Engineer: The target is the Colletotrichum hypersensitive response-inducing protein: MKFISVLLTLGGIASAAAEPTKYQLVNFYAGSGPKSSFTTYSFDIGFIADDGTVTKPARCSHLSSSNWHDGYIVSTPPTPCTVDDAYYGFLFRRVQTPEPGYLLNLTDADGGVGSTFYPQSLVYRVQNNANPNDPDPFPNYALSDPEAREVERD

The starting design is a 70-residue minibinder: MSESFKITKEGQKNFIKLLKIALEEDIEDYSEFAREFGEILAKSIEKLDEKNAKEILSLMEKLEEKAKKQ

Predicted complex (target, then binder):
């Protein structure tokens, strides 16, 4: 029965290739553009392997009808990444711990979860006025991170 | 309604996971969170799987309990 050991070796190889362990997020944006009364969210997501290969890429987006003009980005409810395909989902919520900012929670339909944190210090004011010295009664704010993040997938 | 979700049965399980995460987090305003998600549910109610809908409603009750304690 020594040749059953070959099947056990193949079983181990199959197990090693089974599950993605990381998400990649690219081009995260949350905020309101000039003169907008809405809050928009967008980012690219996928599974990233150690060799940099990305699988199951998707574009996540959401439009909120809320914007408070108060220096904070409006939180989302549980949100599908696209209206046509909910393979990925996210939750972007304002939090006070570990420090003021936003926690982005990610899920996928194969059971993965992950999270990453964006500090409030990344939020910037969006210039609405042609003359920056004029008062702006409805200031807008945004958070953007154009660089890739790797997020552990549990 | 042009804004209703096209959510598969498996995609609905994603929202169950996100609701469970929200119950474990230190969210500033559970009342606003529950209100916002209720609007999504209202847009999707005739498309939700019956088992998933029951679990979502149970989790919404727990969120509302957290909102009362804030």

How does it sit?

Analyst: Its first two helices gather around the target's Pro77 to Pro80 loop, with helix 1 also lying against the strands carrying Phe90, Asn105 and Thr107. Structures and binding outcomes alike are computed, not measured.

Engineer: Each mutant alters the incumbent, the best binder so far. Do glutamate 25 to aspartate and arginine 35 to lysine damage the interface?

Analyst: No, predicted binding benefits greatly, and this becomes the incumbent. Binder Glu25 has no steady partner, whereas Asp25 forms a salt bridge with target Arg93. Lys35 only grazes target Ser65, so the bridge is the likelier cause, though neither swap appears alone.

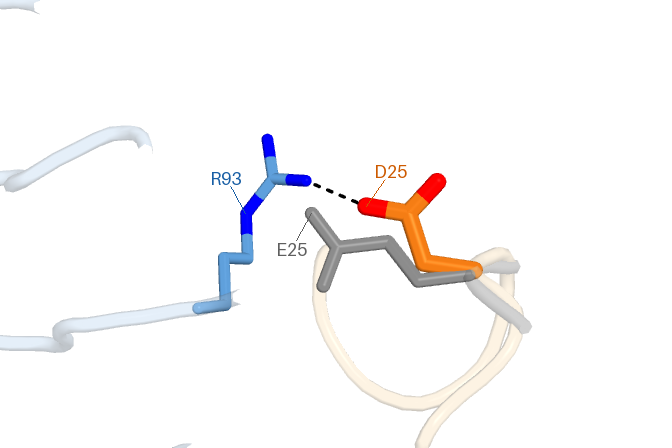
Glutamate 25 to aspartate beside target Arg93, with the old side chain gray, the new orange and the target blue. Throughout, dashed lines are the polar contacts of just the one model drawn; a bond that most other predictions lack is treated as absent in the text.

Engineer: Would you expect leucine 18 to valine and glutamate 36 to serine to loosen the hold?

Analyst: Yes, the modelled hold loosens sharply, leaving no reliable pose. Binder Leu18 nestles among target Pro78, Phe90, Leu91, Asn105 and Thr107, while Glu36 hydrogen-bonds to target His62, Ser64 and Ser65. Shorter replacements may fail to reach.

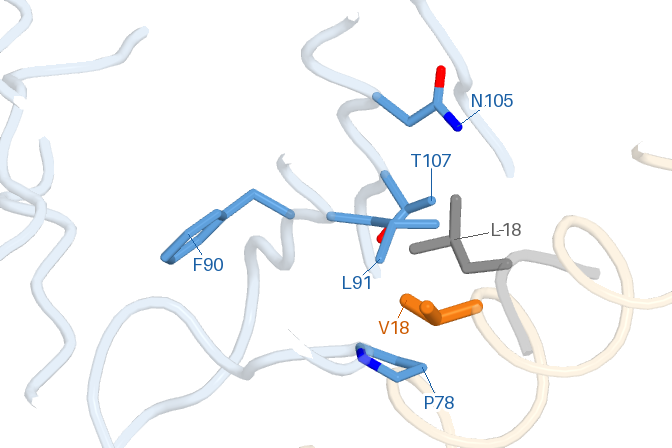
Leucine 18 to valine among target Pro78, Phe90, Leu91, Asn105 and Thr107.

Engineer: Do asparagine 14 to glutamine and phenylalanine 15 to leucine leave affinity intact?

Analyst: Predicted affinity actually increases, so both carry forward. The longer Gln14 adds target Asp108 to its Thr107 contact. Leu15 gives up target Gly89 but keeps Pro78, Thr79 and Pro80. New contacts elsewhere, including binder Phe5 on target Pro80, suggest closer seating.

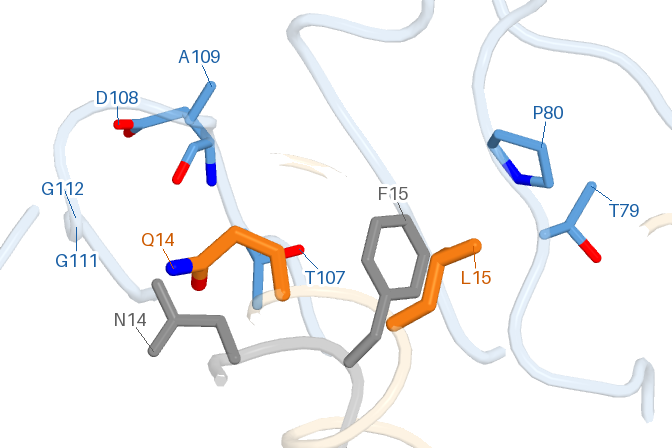
Asparagine 14 to glutamine and phenylalanine 15 to leucine near target Thr79, Pro80, Thr107 and Asp108.

Engineer: Does isoleucine 27 to methionine with isoleucine 40 to tryptophan keep, gain or lose binding?

Analyst: It likely loses heavily, and its placement becomes uncertain. Binder Ile27 only brushes the target, but Ile40 rests on target Thr79 and Pro80, where tryptophan may be too bulky.

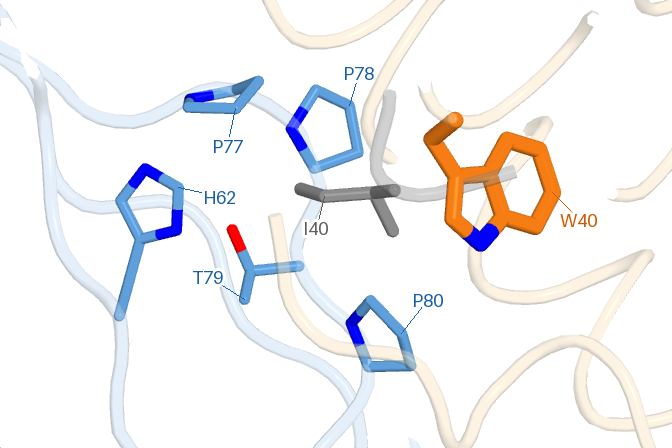
Isoleucine 40 to tryptophan, overlaid on the earlier pose, near target His62 and Pro77 to Pro80.

Engineer: Would phenylalanine 5 to leucine and glutamine 14 to threonine mature affinity?

Analyst: No, predicted affinity erodes badly. Leu5 keeps target Pro80 and adds Val83, but the shorter Thr14 loses target Asp108, and binder Ile21 leaves target Asn105. Helix 1 may sit less snugly.

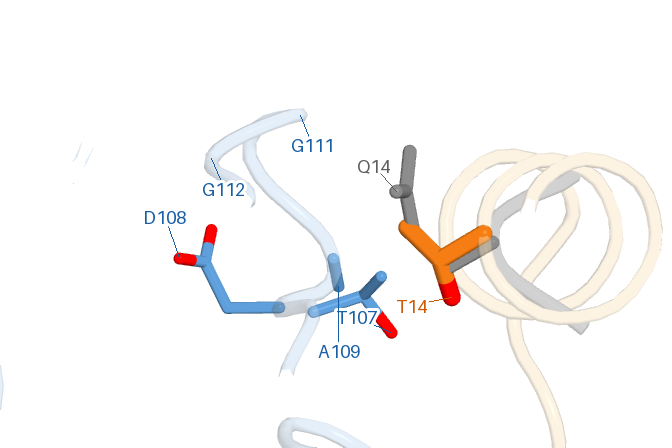
Glutamine 14 to threonine near target Thr107 and Asp108.

Engineer: Do isoleucine 7 to valine and alanine 22 to isoleucine harm the interface?

Analyst: Yes, binding likely suffers greatly. Position 7 still touches target Pro80, and position 22 target Leu91, but binder Ile21 and Phe33 lose Leu91, and Glu28 loses its hydrogen bond to target Ser75. The larger Ile22 may wedge its neighbors away.

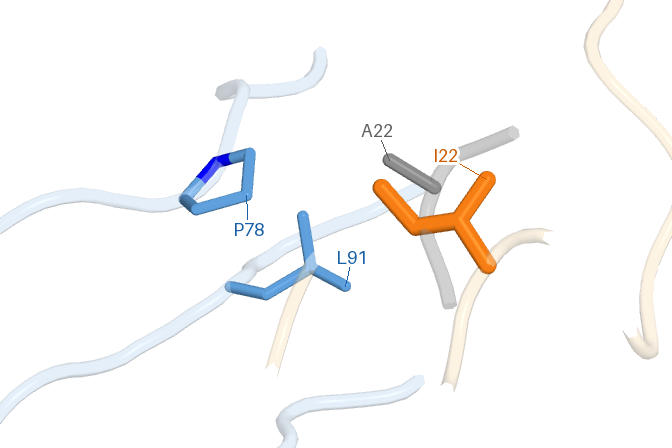
Alanine 22 to isoleucine beside target Pro78 and Leu91.

Engineer: Would glutamate 32 to phenylalanine and glutamate 36 to aspartate loosen the grip?

Analyst: Yes, the predicted grip loosens. Binder Glu32 hydrogen-bonds to target Ser65, and Glu36 to His62 and Ser64; neither replacement holds a steady contact. Phenylalanine lacks a polar group, and aspartate is probably too short.

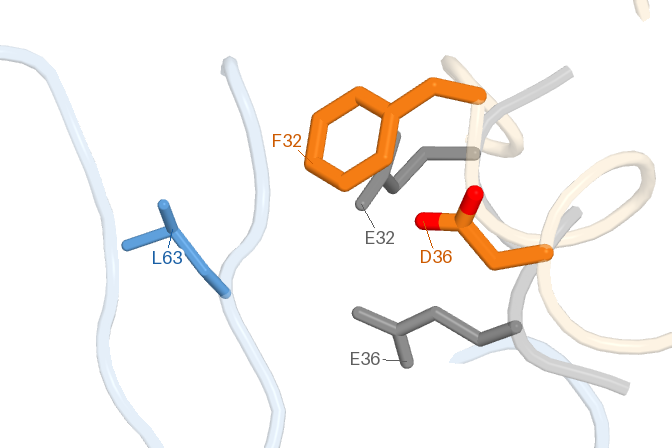
Glutamate 32 to phenylalanine and glutamate 36 to aspartate near target Leu63.

Engineer: Does affinity survive leucine 18 to isoleucine and phenylalanine 33 to lysine?

Analyst: No, computed affinity drops steeply, with no dependable pose. Binder Phe33 covers target Thr76, Pro77, Pro78 and Leu91, a largely nonpolar patch ill suited to a charge. Isoleucine, branching nearer the backbone, may also fit Leu18's site poorly.

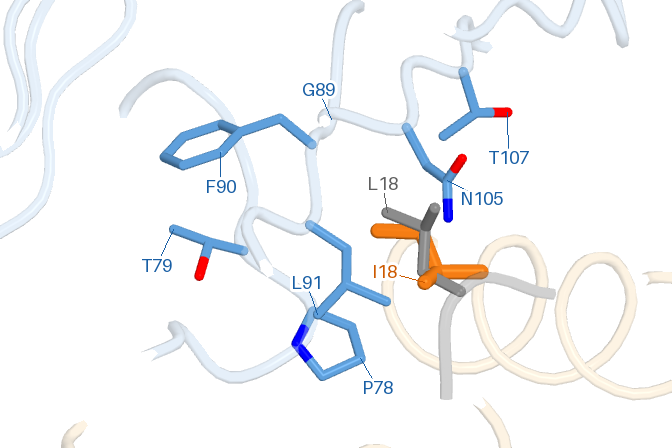
Leucine 18 to isoleucine among target Pro78, Phe90, Leu91, Asn105 and Thr107.

Engineer: Should glutamate 61 to lysine with glutamate 64 to glutamine keep, gain or lose binding?

Analyst: It likely gains, and becomes the incumbent. Both positions lie on binder helix 3, without steady target contacts before or after, so contacts don't explain the result.

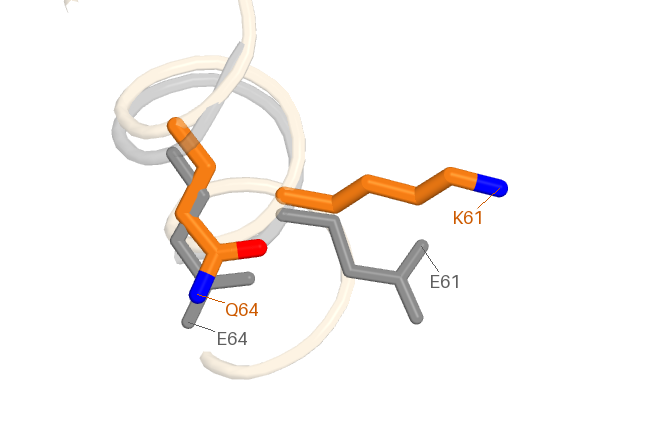
Glutamate 61 to lysine and glutamate 64 to glutamine, with no target residue nearby.

Engineer: Are isoleucine 27 to methionine and glutamate 28 to leucine affinity-maturing swaps?

Analyst: No, predicted affinity erodes severely. Met27 picks up target Arg94 and Gln96, but Leu28 forfeits Glu28's hydrogen bonds to the side chain and backbone of target Ser75. The new packing apparently cannot compensate.

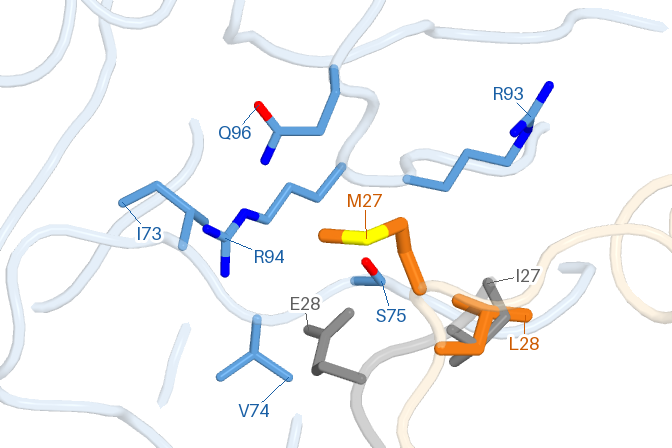
Isoleucine 27 to methionine and glutamate 28 to leucine near target Ser75, Arg93, Arg94 and Gln96.

Engineer: Do glutamate 32 to arginine and glycine 38 to alanine damage the interface?

Analyst: No, binding likely benefits, and both join the incumbent. Position 32 trades its hydrogen bond with target Ser65 for bonds to Ser64 and Ser75, plus contact with Val74. Arginine's reach and multiple donors plausibly suit these serines. Ala38 has no steady target contact but may stabilize helix 2.

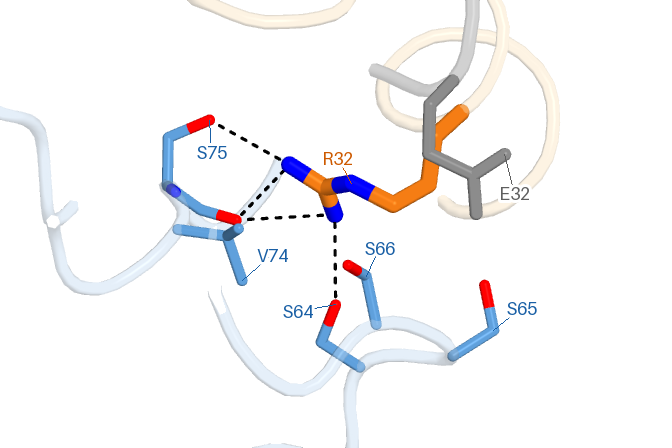
Glutamate 32 to arginine among target Ser64, Ser65, Val74 and Ser75.

Engineer: Would you expect leucine 18 to tyrosine and phenylalanine 37 to leucine to loosen the hold?

Analyst: Yes, the modelled hold is far looser. Tyr18 gains a hydrogen bond to target Leu106's backbone but loses Phe90. Binder Leu37, Leu15 and Leu19 all lose target Pro78, suggesting the new shapes disrupt packing around the proline loop.

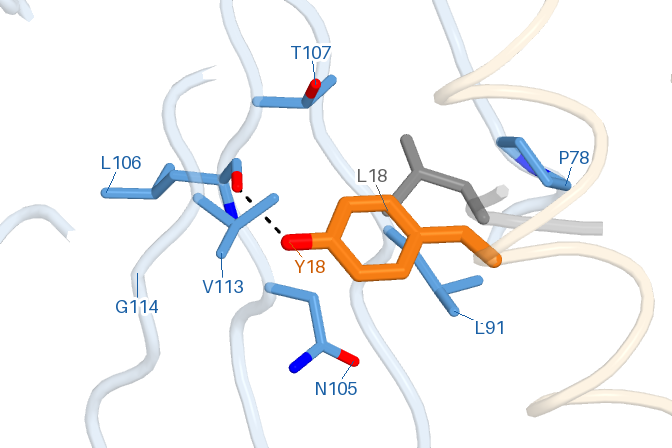
Leucine 18 to tyrosine near target Pro78, Leu91, Asn105, Leu106 and Thr107.

Engineer: Do glutamate 28 to threonine and phenylalanine 37 to methionine leave affinity intact?

Analyst: No, predicted affinity falls a long way. Met37 retains target Pro77 and Pro78, but Thr28 keeps only target His69, losing Val74 and the Ser75 hydrogen bonds. Binder Arg32 also loses a Ser75 bond, so threonine may be too short to sustain this network.

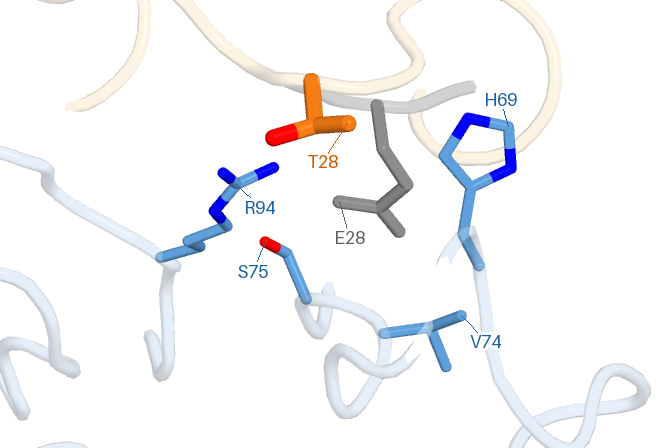
Glutamate 28 to threonine near target His69, Val74 and Ser75.

Engineer: Does phenylalanine 5 to asparagine with leucine 18 to valine keep, gain or lose binding?

Analyst: It likely loses a great deal. Polar Asn5 lets go of target Pro80 and Val83, while Val18 loses target Phe90 and Asn105. Both changes seem to thin the packing, although binder Ile7 gains some.

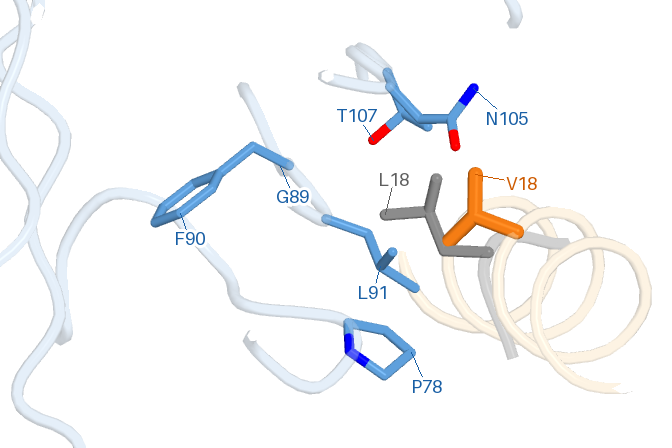
Leucine 18 to valine among target Pro78, Phe90, Leu91, Asn105 and Thr107.

Engineer: Would leucine 15 to glutamate and aspartate 25 to glutamate mature affinity?

Analyst: No, computed affinity erodes sharply. Glu25 keeps the salt bridge to target Arg93, so either acid can form it. Suspicion falls on Glu15, which merely skims target Pro78 and loses Thr79 and Pro80; proline rings offer its charge no partner.

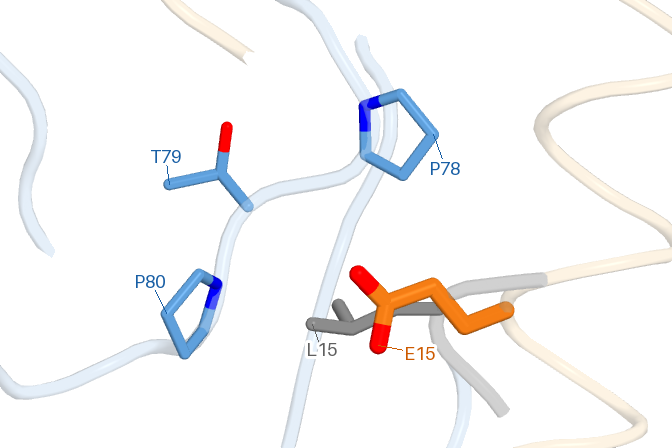
Leucine 15 to glutamate beside target Pro78, Thr79 and Pro80.

Engineer: Do lysine 17 to phenylalanine and phenylalanine 37 to isoleucine hurt the interface?

Analyst: Yes, binding likely suffers badly. Phe17 keeps target Val113 and adds Thr107, while Ile37 retains target Pro77 and Pro78. Elsewhere some contacts form and others break, including a bond from binder Arg32 to target Ser75. They give no clear explanation.

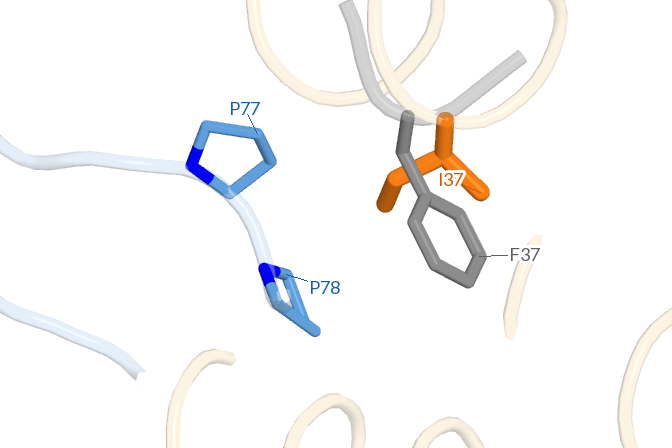
Phenylalanine 37 to isoleucine against target Pro77 and Pro78.

Engineer: Which design comes out best?

Analyst: The incumbent carrying Gln14, Leu15, Asp25, Arg32, Lys35, Ala38, Lys61 and Gln64 has a confidently modelled interface and is predicted to bind far better than the start: MSESFKITKEGQKQLIKLLKIALEDDIEDYSRFAKEFAEILAKSIEKLDEKNAKEILSLMKKLQEKAKKQ

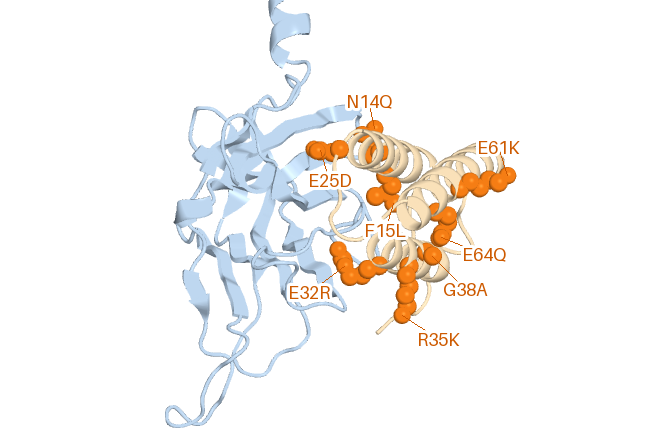
The final complex, with the target pale blue, the binder pale orange and changed side chains as orange spheres.

Engineer: What does this target want from a binder?

Analyst: The predictions favor nonpolar cover for the target's proline loop and Leu91: binder phenylalanines at 5, 33 and 37, leucines at 15 and 18, isoleucine at 40 and a small alanine at 22. Around that core, they favor Gln14 against target Thr107 and Asp108, an acid at 25 facing target Arg93, and long polar side chains, Glu28, Arg32 and Glu36, bonding to target His62, Ser64, Ser65 and Ser75.

Because the swaps come in pairs, individual roles remain inferences. Still, the predictions warn against charge at binder positions 15 and 33, bulk at 22 and 40, reshaping Leu18 or Phe37, and shortening or removing the polar groups at 28, 32 and 36.